Interviewer: What surface does this minibinder cover on its target, Prefoldin subunit 2? Here are the sequences.

Target: MSSASASQPSGAQAAQQRKQAELQNTYSNYKSTLQQLAQKIGDVETDAEEHKLVLESLTPVPADRKCFRMINGVLVERTVGDVRPSLETNAEGLKKVLDGLVKEYKRVQDEMDSWKTKNNVQVVQQ

Starting binder: VRIFRVRLRGGETVIAFLLRSGELVLLPDDDVDEEMAAAVARFIEEYARRGEPDDVEIEMELR

Predicted starting complex, target first:
């Protein structure tokens, strides 16, 4: 026999408040992840642009021209012809990393949007 | 990337590219030997560590 017709349990109010806190925390975690991904995307874009600028600076230089690389304090004599392909390979790798980060950003954003729909979450932040 | 233009006392020049990784690429314009290149590289690493601007022409004395 149930007698719920006149009941206004404080337990239901507490459960509602915990649900709202959980939703807020989950949303905040999604936003934090997207912000971290956006920052990393920007860093990789900057690094790729740096490689492009160096490659452009090397364009008018003859391939047999001497140049040097220093990595962790070790100086290595190269030619422009040796360095250019190495920098191109690095830039290609950065582009692949960037593509992966953009895909992950879209995946997380889609996940957040699906989560908002399933939980009837209303976003009021502009 | 930070770009440095270094002028040596003999008139030789070196353009240096300092990447975010800490790697340097040195492009000498004139006959710059390995000893000169190493000196320039060490100078740039110290210069950059001090936070000095890279839009100024730097004069180095090697000898």
């Amino acid at each position: 026999m149930s007698s719920a017709s006149a009941s206004q349990p404080s337990g239901a109010q507490a459960a509602q408040q915990r649900k709202q806190a959980e939703l807020q925390n989950t949303y905040s975690n999604y936003k934090s992840t997207l912000q971290q991904l956006a920052q990393k995307i920007g860093d990789v874009e900057t690094d790729a642009e740096e490689h492009k600028l160096v490659l452009e600076s090397l364009t008018p230089v003859p391939a047999d021209r001497k140049c040097f690389r220093m990595i962790n304090g070790v100086l290595v004599e190269r030619t422009v012809g040796d360095v250019r392909p190495s920098l191109e390979t690095n830039a290609e790798g950065l582009k692949k990393v960037l593509d992966g980060l953009v895909k992950e950003y879209k995946r997380v954003q889609d996940e957040m949007d699906s989560w908002k729909t399933k939980n009837n979450v209303q976003v009021v932040q502009q | 990337v930070r770009i440095f233009r270094v002028r040596l006392r003999g008139g030789e020049t070196v353009i240096a590219f300092l990447l975010r990784s800490g790697e340097l690429v040195l492009l000498p314009d004139d006959d710059v030997d390995e000893e000169m290149a190493a000196a320039v590289a060490r100078f740039i690493e110290e210069y950059a560590r001090r936070g000095e601007p890279d839009d100024v022409e730097i004069e180095m004395e090697l000898r």

Designer: It covers an exposed strand edge and the helices beside it. The binder's third strand pairs with the backbone of target F68 and M70, its helix lies over their side chains, and its second strand meets the target helix carrying V54. All structures and outcomes here are computed, not measured.

Interviewer: What does V1R do at the start of the binder?

Designer: V1 rests against target E50, with a backbone hydrogen bond to it. Predicted binding is essentially unchanged. The arginine only grazes target E50 and L53, while binder L19 and R20 gain contacts along that helix, which may offset the loss. The starting design remains the running best.

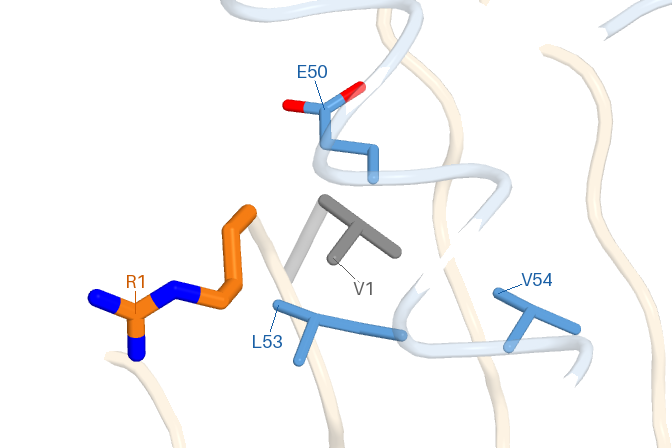
V1R near target E50, L53 and V54, with the old side chain gray, the new one orange and target residues blue. The close-ups each come from a single predicted structure, whose polar contacts are dashed; the text counts only contacts that most of the models share.

Interviewer: And reversing a loop charge with D29K?

Designer: D29 forms a salt bridge with target R65. The reversal is predicted to make little difference to binding. Lysine hardly reaches R65, so that bridge probably contributes little.

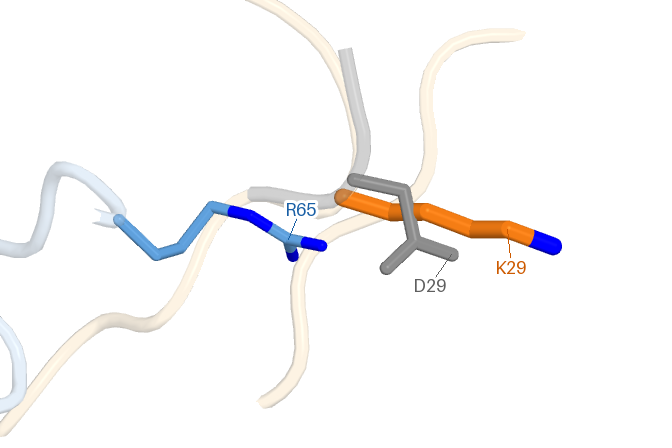
D29K beside target R65.

Interviewer: What about F17I, in the second strand?

Designer: F17 lies against target V54 and S57. Binding is expected to stay about level. Isoleucine keeps the V54 contact, which may be all this position needs, and binder D30 replaces D29 in bridging to target R65.

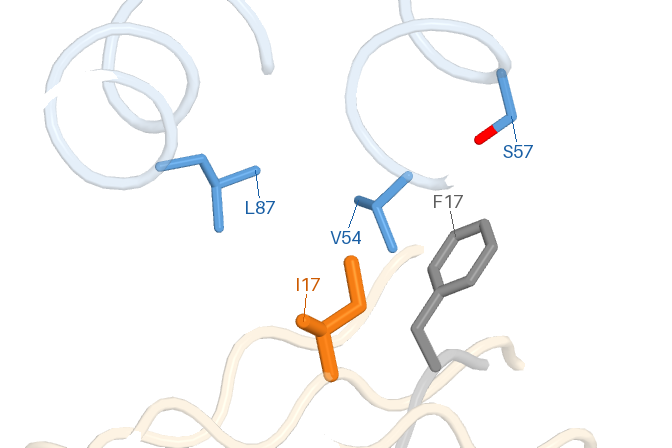
F17I with target V54, S57 and L87.

Interviewer: Suppose F17S is combined with A41E.

Designer: F17 covers target V54 and S57, and A41, in the binder's helix, touches target M70. The pair is predicted to impair binding severely, and no reliable pose emerges. Both put polar groups against nonpolar surface, a plausible cost, but their effects cannot be separated.

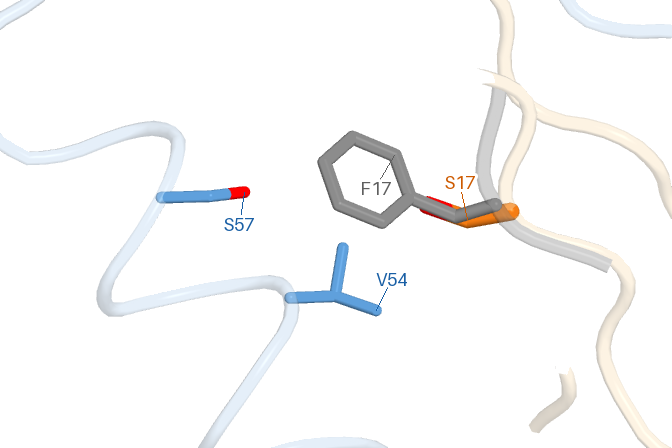
F17S with target V54 and S57.

Interviewer: How does E34L fare, in that same binder helix?

Designer: E34 sits against target F68. Leucine is predicted to improve binding, and this variant becomes the running best. It touches both target F68 and L75, a greasy patch that probably suits a hydrocarbon better than a carboxylate. Binder D31 also gains a salt bridge to target K66, while binder D29 loses its own.

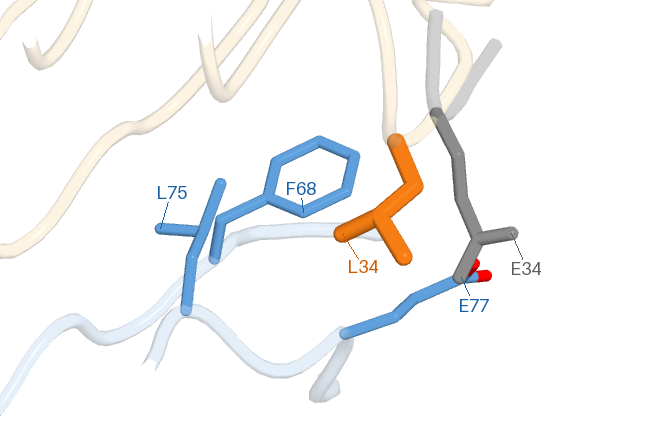
E34L with target F68, L75 and E77.

Interviewer: What happens with P28D and L34W together?

Designer: P28, in the third strand, touches target F68 and makes a backbone hydrogen bond to target R65, while L34 covers target F68 and L75. These mutations are predicted to impair binding. Tryptophan retains both partners, but aspartate only brushes the target. That points toward the loss of proline, though neither mutation is isolated.

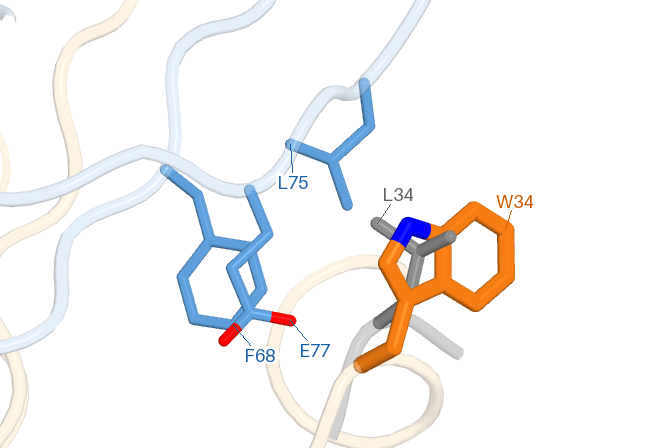
L34W with target F68, L75 and E77.

Interviewer: Back at position 17, what does F17L do?

Designer: In the running best, F17 contacts target V54. Predicted binding holds steady. Leucine touches target V54 and L87, and binder L27 and P28 pick up target C67. As with isoleucine, a nonpolar side chain seems sufficient without a ring.

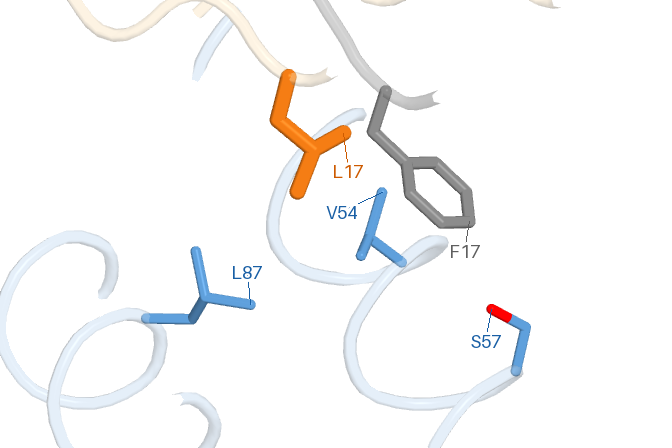
F17L with target V54, S57 and L87.

Interviewer: And L26W, in the third strand?

Designer: L26 pairs backbone to backbone with target F68 and also nestles against it. Tryptophan is predicted to impair binding greatly, leaving no trustworthy pose to inspect. My inference is that the large ring cannot fit while the strands stay close enough to hydrogen bond.

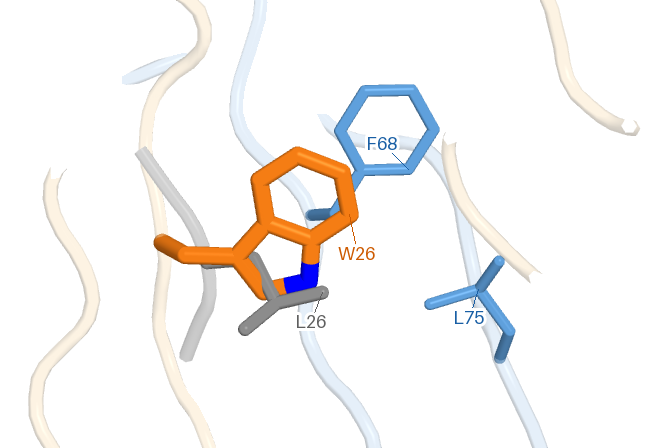
L26W with target F68 and L75.

Interviewer: What comes of L34F?

Designer: L34 spans target F68 and L75. No real change in binding is predicted. Phenylalanine keeps only L75, the bridge from binder D31 disappears, and binder P28 gains target C67. The patch apparently accepts a ring without rewarding it, so leucine stays.

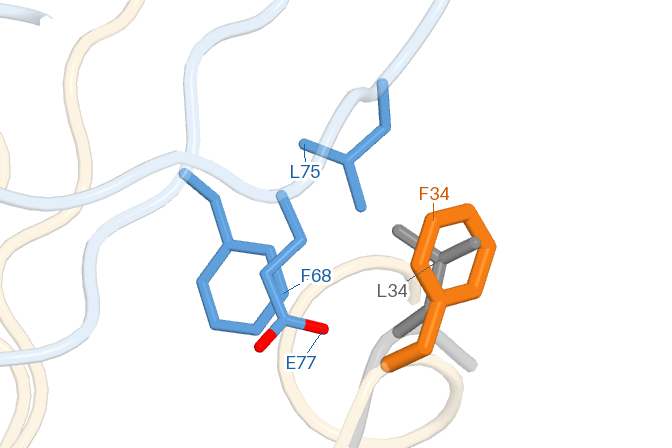
L34F with target F68, L75 and E77.

Interviewer: How about P28W?

Designer: P28 leans on target F68, with its backbone bonded to target R65. This mutation is predicted to impair binding sharply, and the pose becomes too uncertain to read. Proline is compact and restricts the backbone, so it may shape this end of the strand in a way neither tryptophan nor aspartate can.

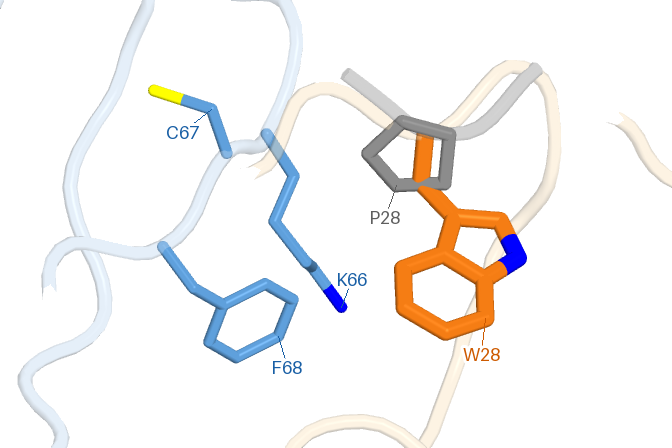
P28W with target K66, C67 and F68.

Interviewer: What does V25I do in that strand?

Designer: V25 touches V83 on a target helix. The mutation is predicted to improve binding and joins E34L in the running best. Isoleucine contacts target L87 instead, and binder L19 now meets target E50. The extra carbon probably fills nonpolar space while preserving the branched shape that strands favor.

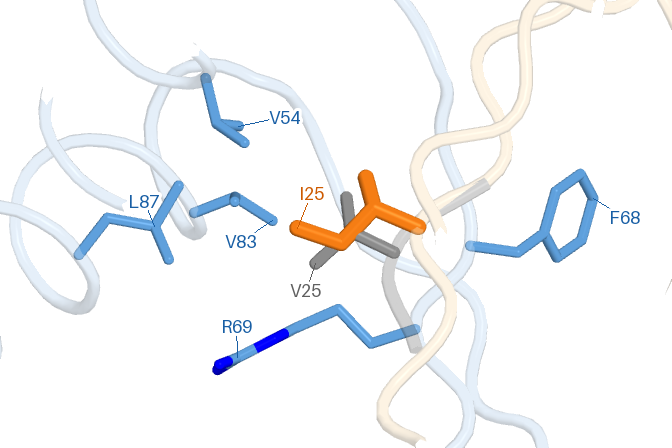
V25I with target V54, F68, R69, V83 and L87.

Interviewer: And E23Y, nearby?

Designer: E23 makes a salt bridge with target R69 and touches target I71. Modelled binding is much the same. Tyrosine lies against target R69, I71 and L87, with some contacts added elsewhere. The extra packing may simply repay the lost bridge.

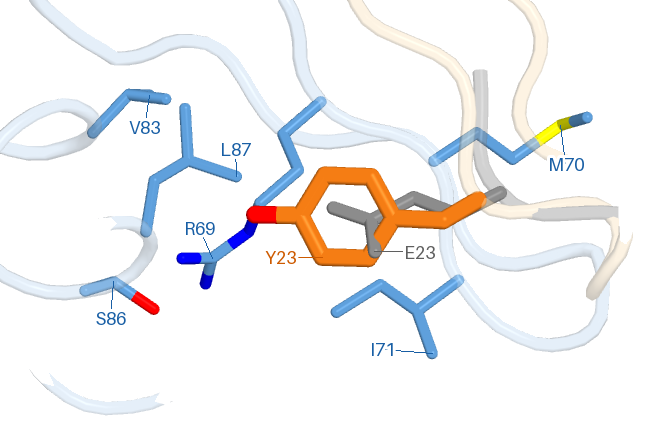
E23Y with target residues including R69, I71 and L87.

Interviewer: What about V1M together with L19F?

Designer: V1 touches target E50 and L53, and L19, in the second strand, touches E50. Together they are predicted to improve binding, so both enter the running best. Methionine keeps valine's contacts, including the backbone hydrogen bond, and adds target V54. Phenylalanine covers target E50, H51 and V54. Binder I3 reaches target L53, and binder R20 trades a salt bridge with target D47 for a hydrogen bond to target T46. Fuller coverage of this helix likely helps, but the credit belongs to the pair.

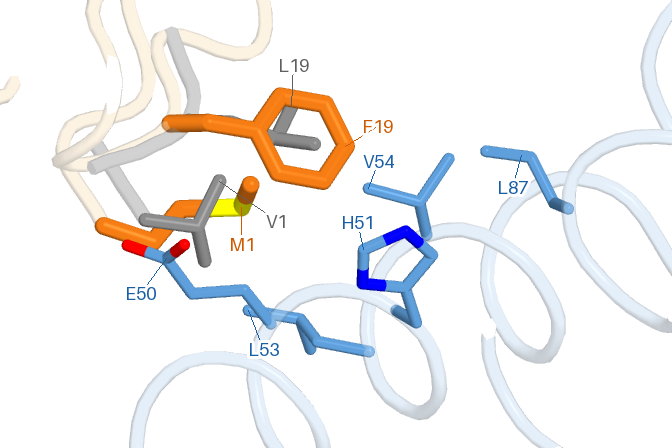
V1M and L19F with target E50, H51, L53, V54 and L87.

Interviewer: What does shortening a side chain with E23D do?

Designer: E23 still bridges to target R69 and touches target I71. Binding is predicted to be about equal. Aspartate keeps I71 and swaps the bridge for a hydrogen bond to the backbone of target N72. Again, that charge pair looks replaceable.

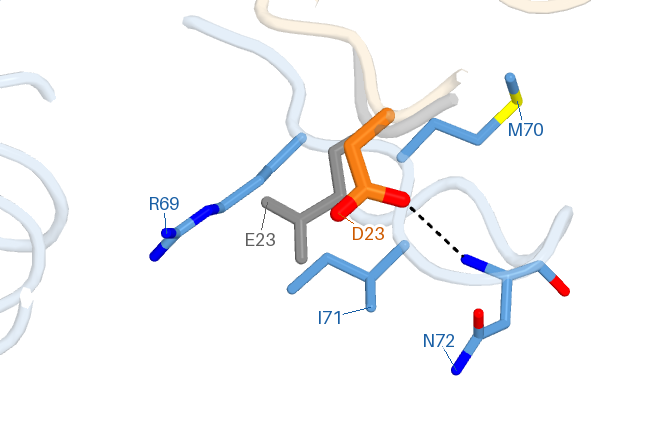
E23D with target R69, M70, I71 and N72.

Interviewer: And the variant carrying D31N and A37V?

Designer: D31, in a loop, forms a salt bridge with target K66, and A37, in the helix, touches target F68. The predicted effect on binding is neutral. Asparagine has no stable partner, and binder V32 loses its backbone hydrogen bond to K66, while the new valine adds target L75. Loss and gain may cancel, or both may be small.

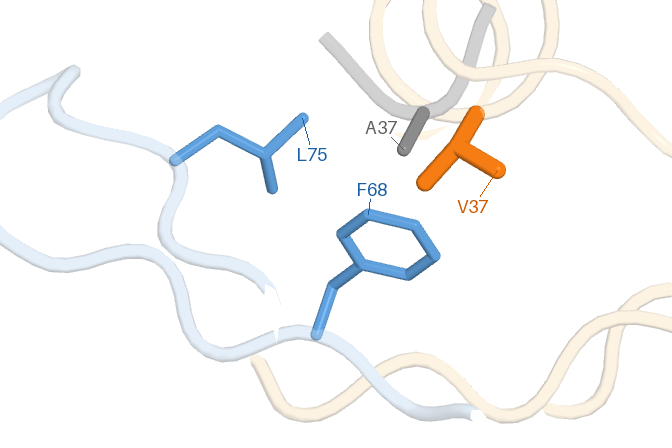
A37V with target F68 and L75.

Interviewer: How does A41I fare?

Designer: A41 rests on target M70. Predicted binding scarcely moves. Isoleucine reaches target L75 as well, but binder E45 loses its contact with M70, so packing may be redistributed more than increased.

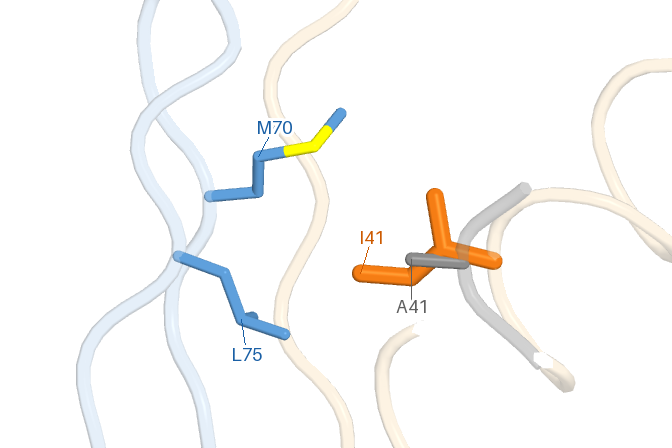
A41I with target M70 and L75.

Interviewer: What happens with F19V?

Designer: F19 covers target E50, H51 and V54. Valine is predicted to impair binding. It only skims H51, binder M1 and I3 both lose target L53, and binder R20 loses its bond to target T46. A larger side chain here seems to help seat its neighbors on the helix, although this does not show how much phenylalanine adds over the original leucine.

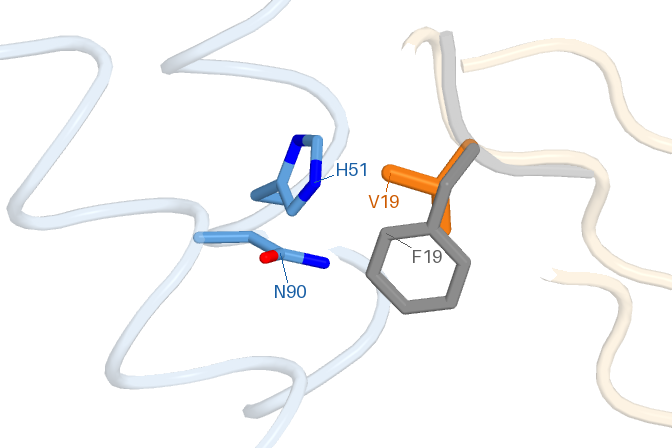
F19V with target H51 and N90, the old binder laid onto the new pose.

Interviewer: Which design is best overall?

Designer: The one carrying V1M, L19F, V25I and E34L. Together these are predicted to improve binding greatly over the start, and the interface is modelled with confidence.

Final binder: MRIFRVRLRGGETVIAFLFRSGELILLPDDDVDLEMAAAVARFIEEYARRGEPDDVEIEMELR

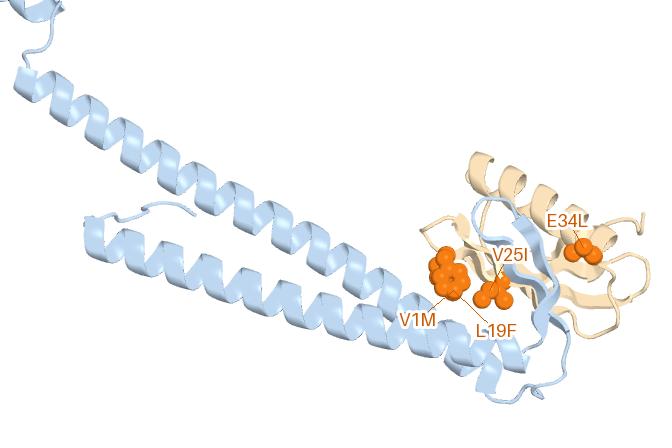
The whole final complex, with the target pale blue, the binder pale orange and side chains that differ from the start as orange spheres.

Interviewer: So what does this target want from a binder?

Designer: The predictions favor a paired strand with well-fitted nonpolar side chains on both sides. Binder L24 and L26 hydrogen bond to the backbone of target M70 and F68, with binder P28 ending that stretch. On one side, they favor leucine or phenylalanine over glutamate at binder position 34, by target F68 and L75. On the other, they favor isoleucine at 25 against target L87, and methionine at 1 with phenylalanine at 19 over target E50 to V54.

Binder position 17 accepts phenylalanine, leucine or isoleucine, and 41 accepts alanine or isoleucine. The salt bridges from binder positions 23, 29 and 31 appear dispensable or replaceable. The predictions argue against tryptophan at 26 or 28, against shrinking 19 to valine, against P28D combined with L34W, and against making 17 and 41 polar together.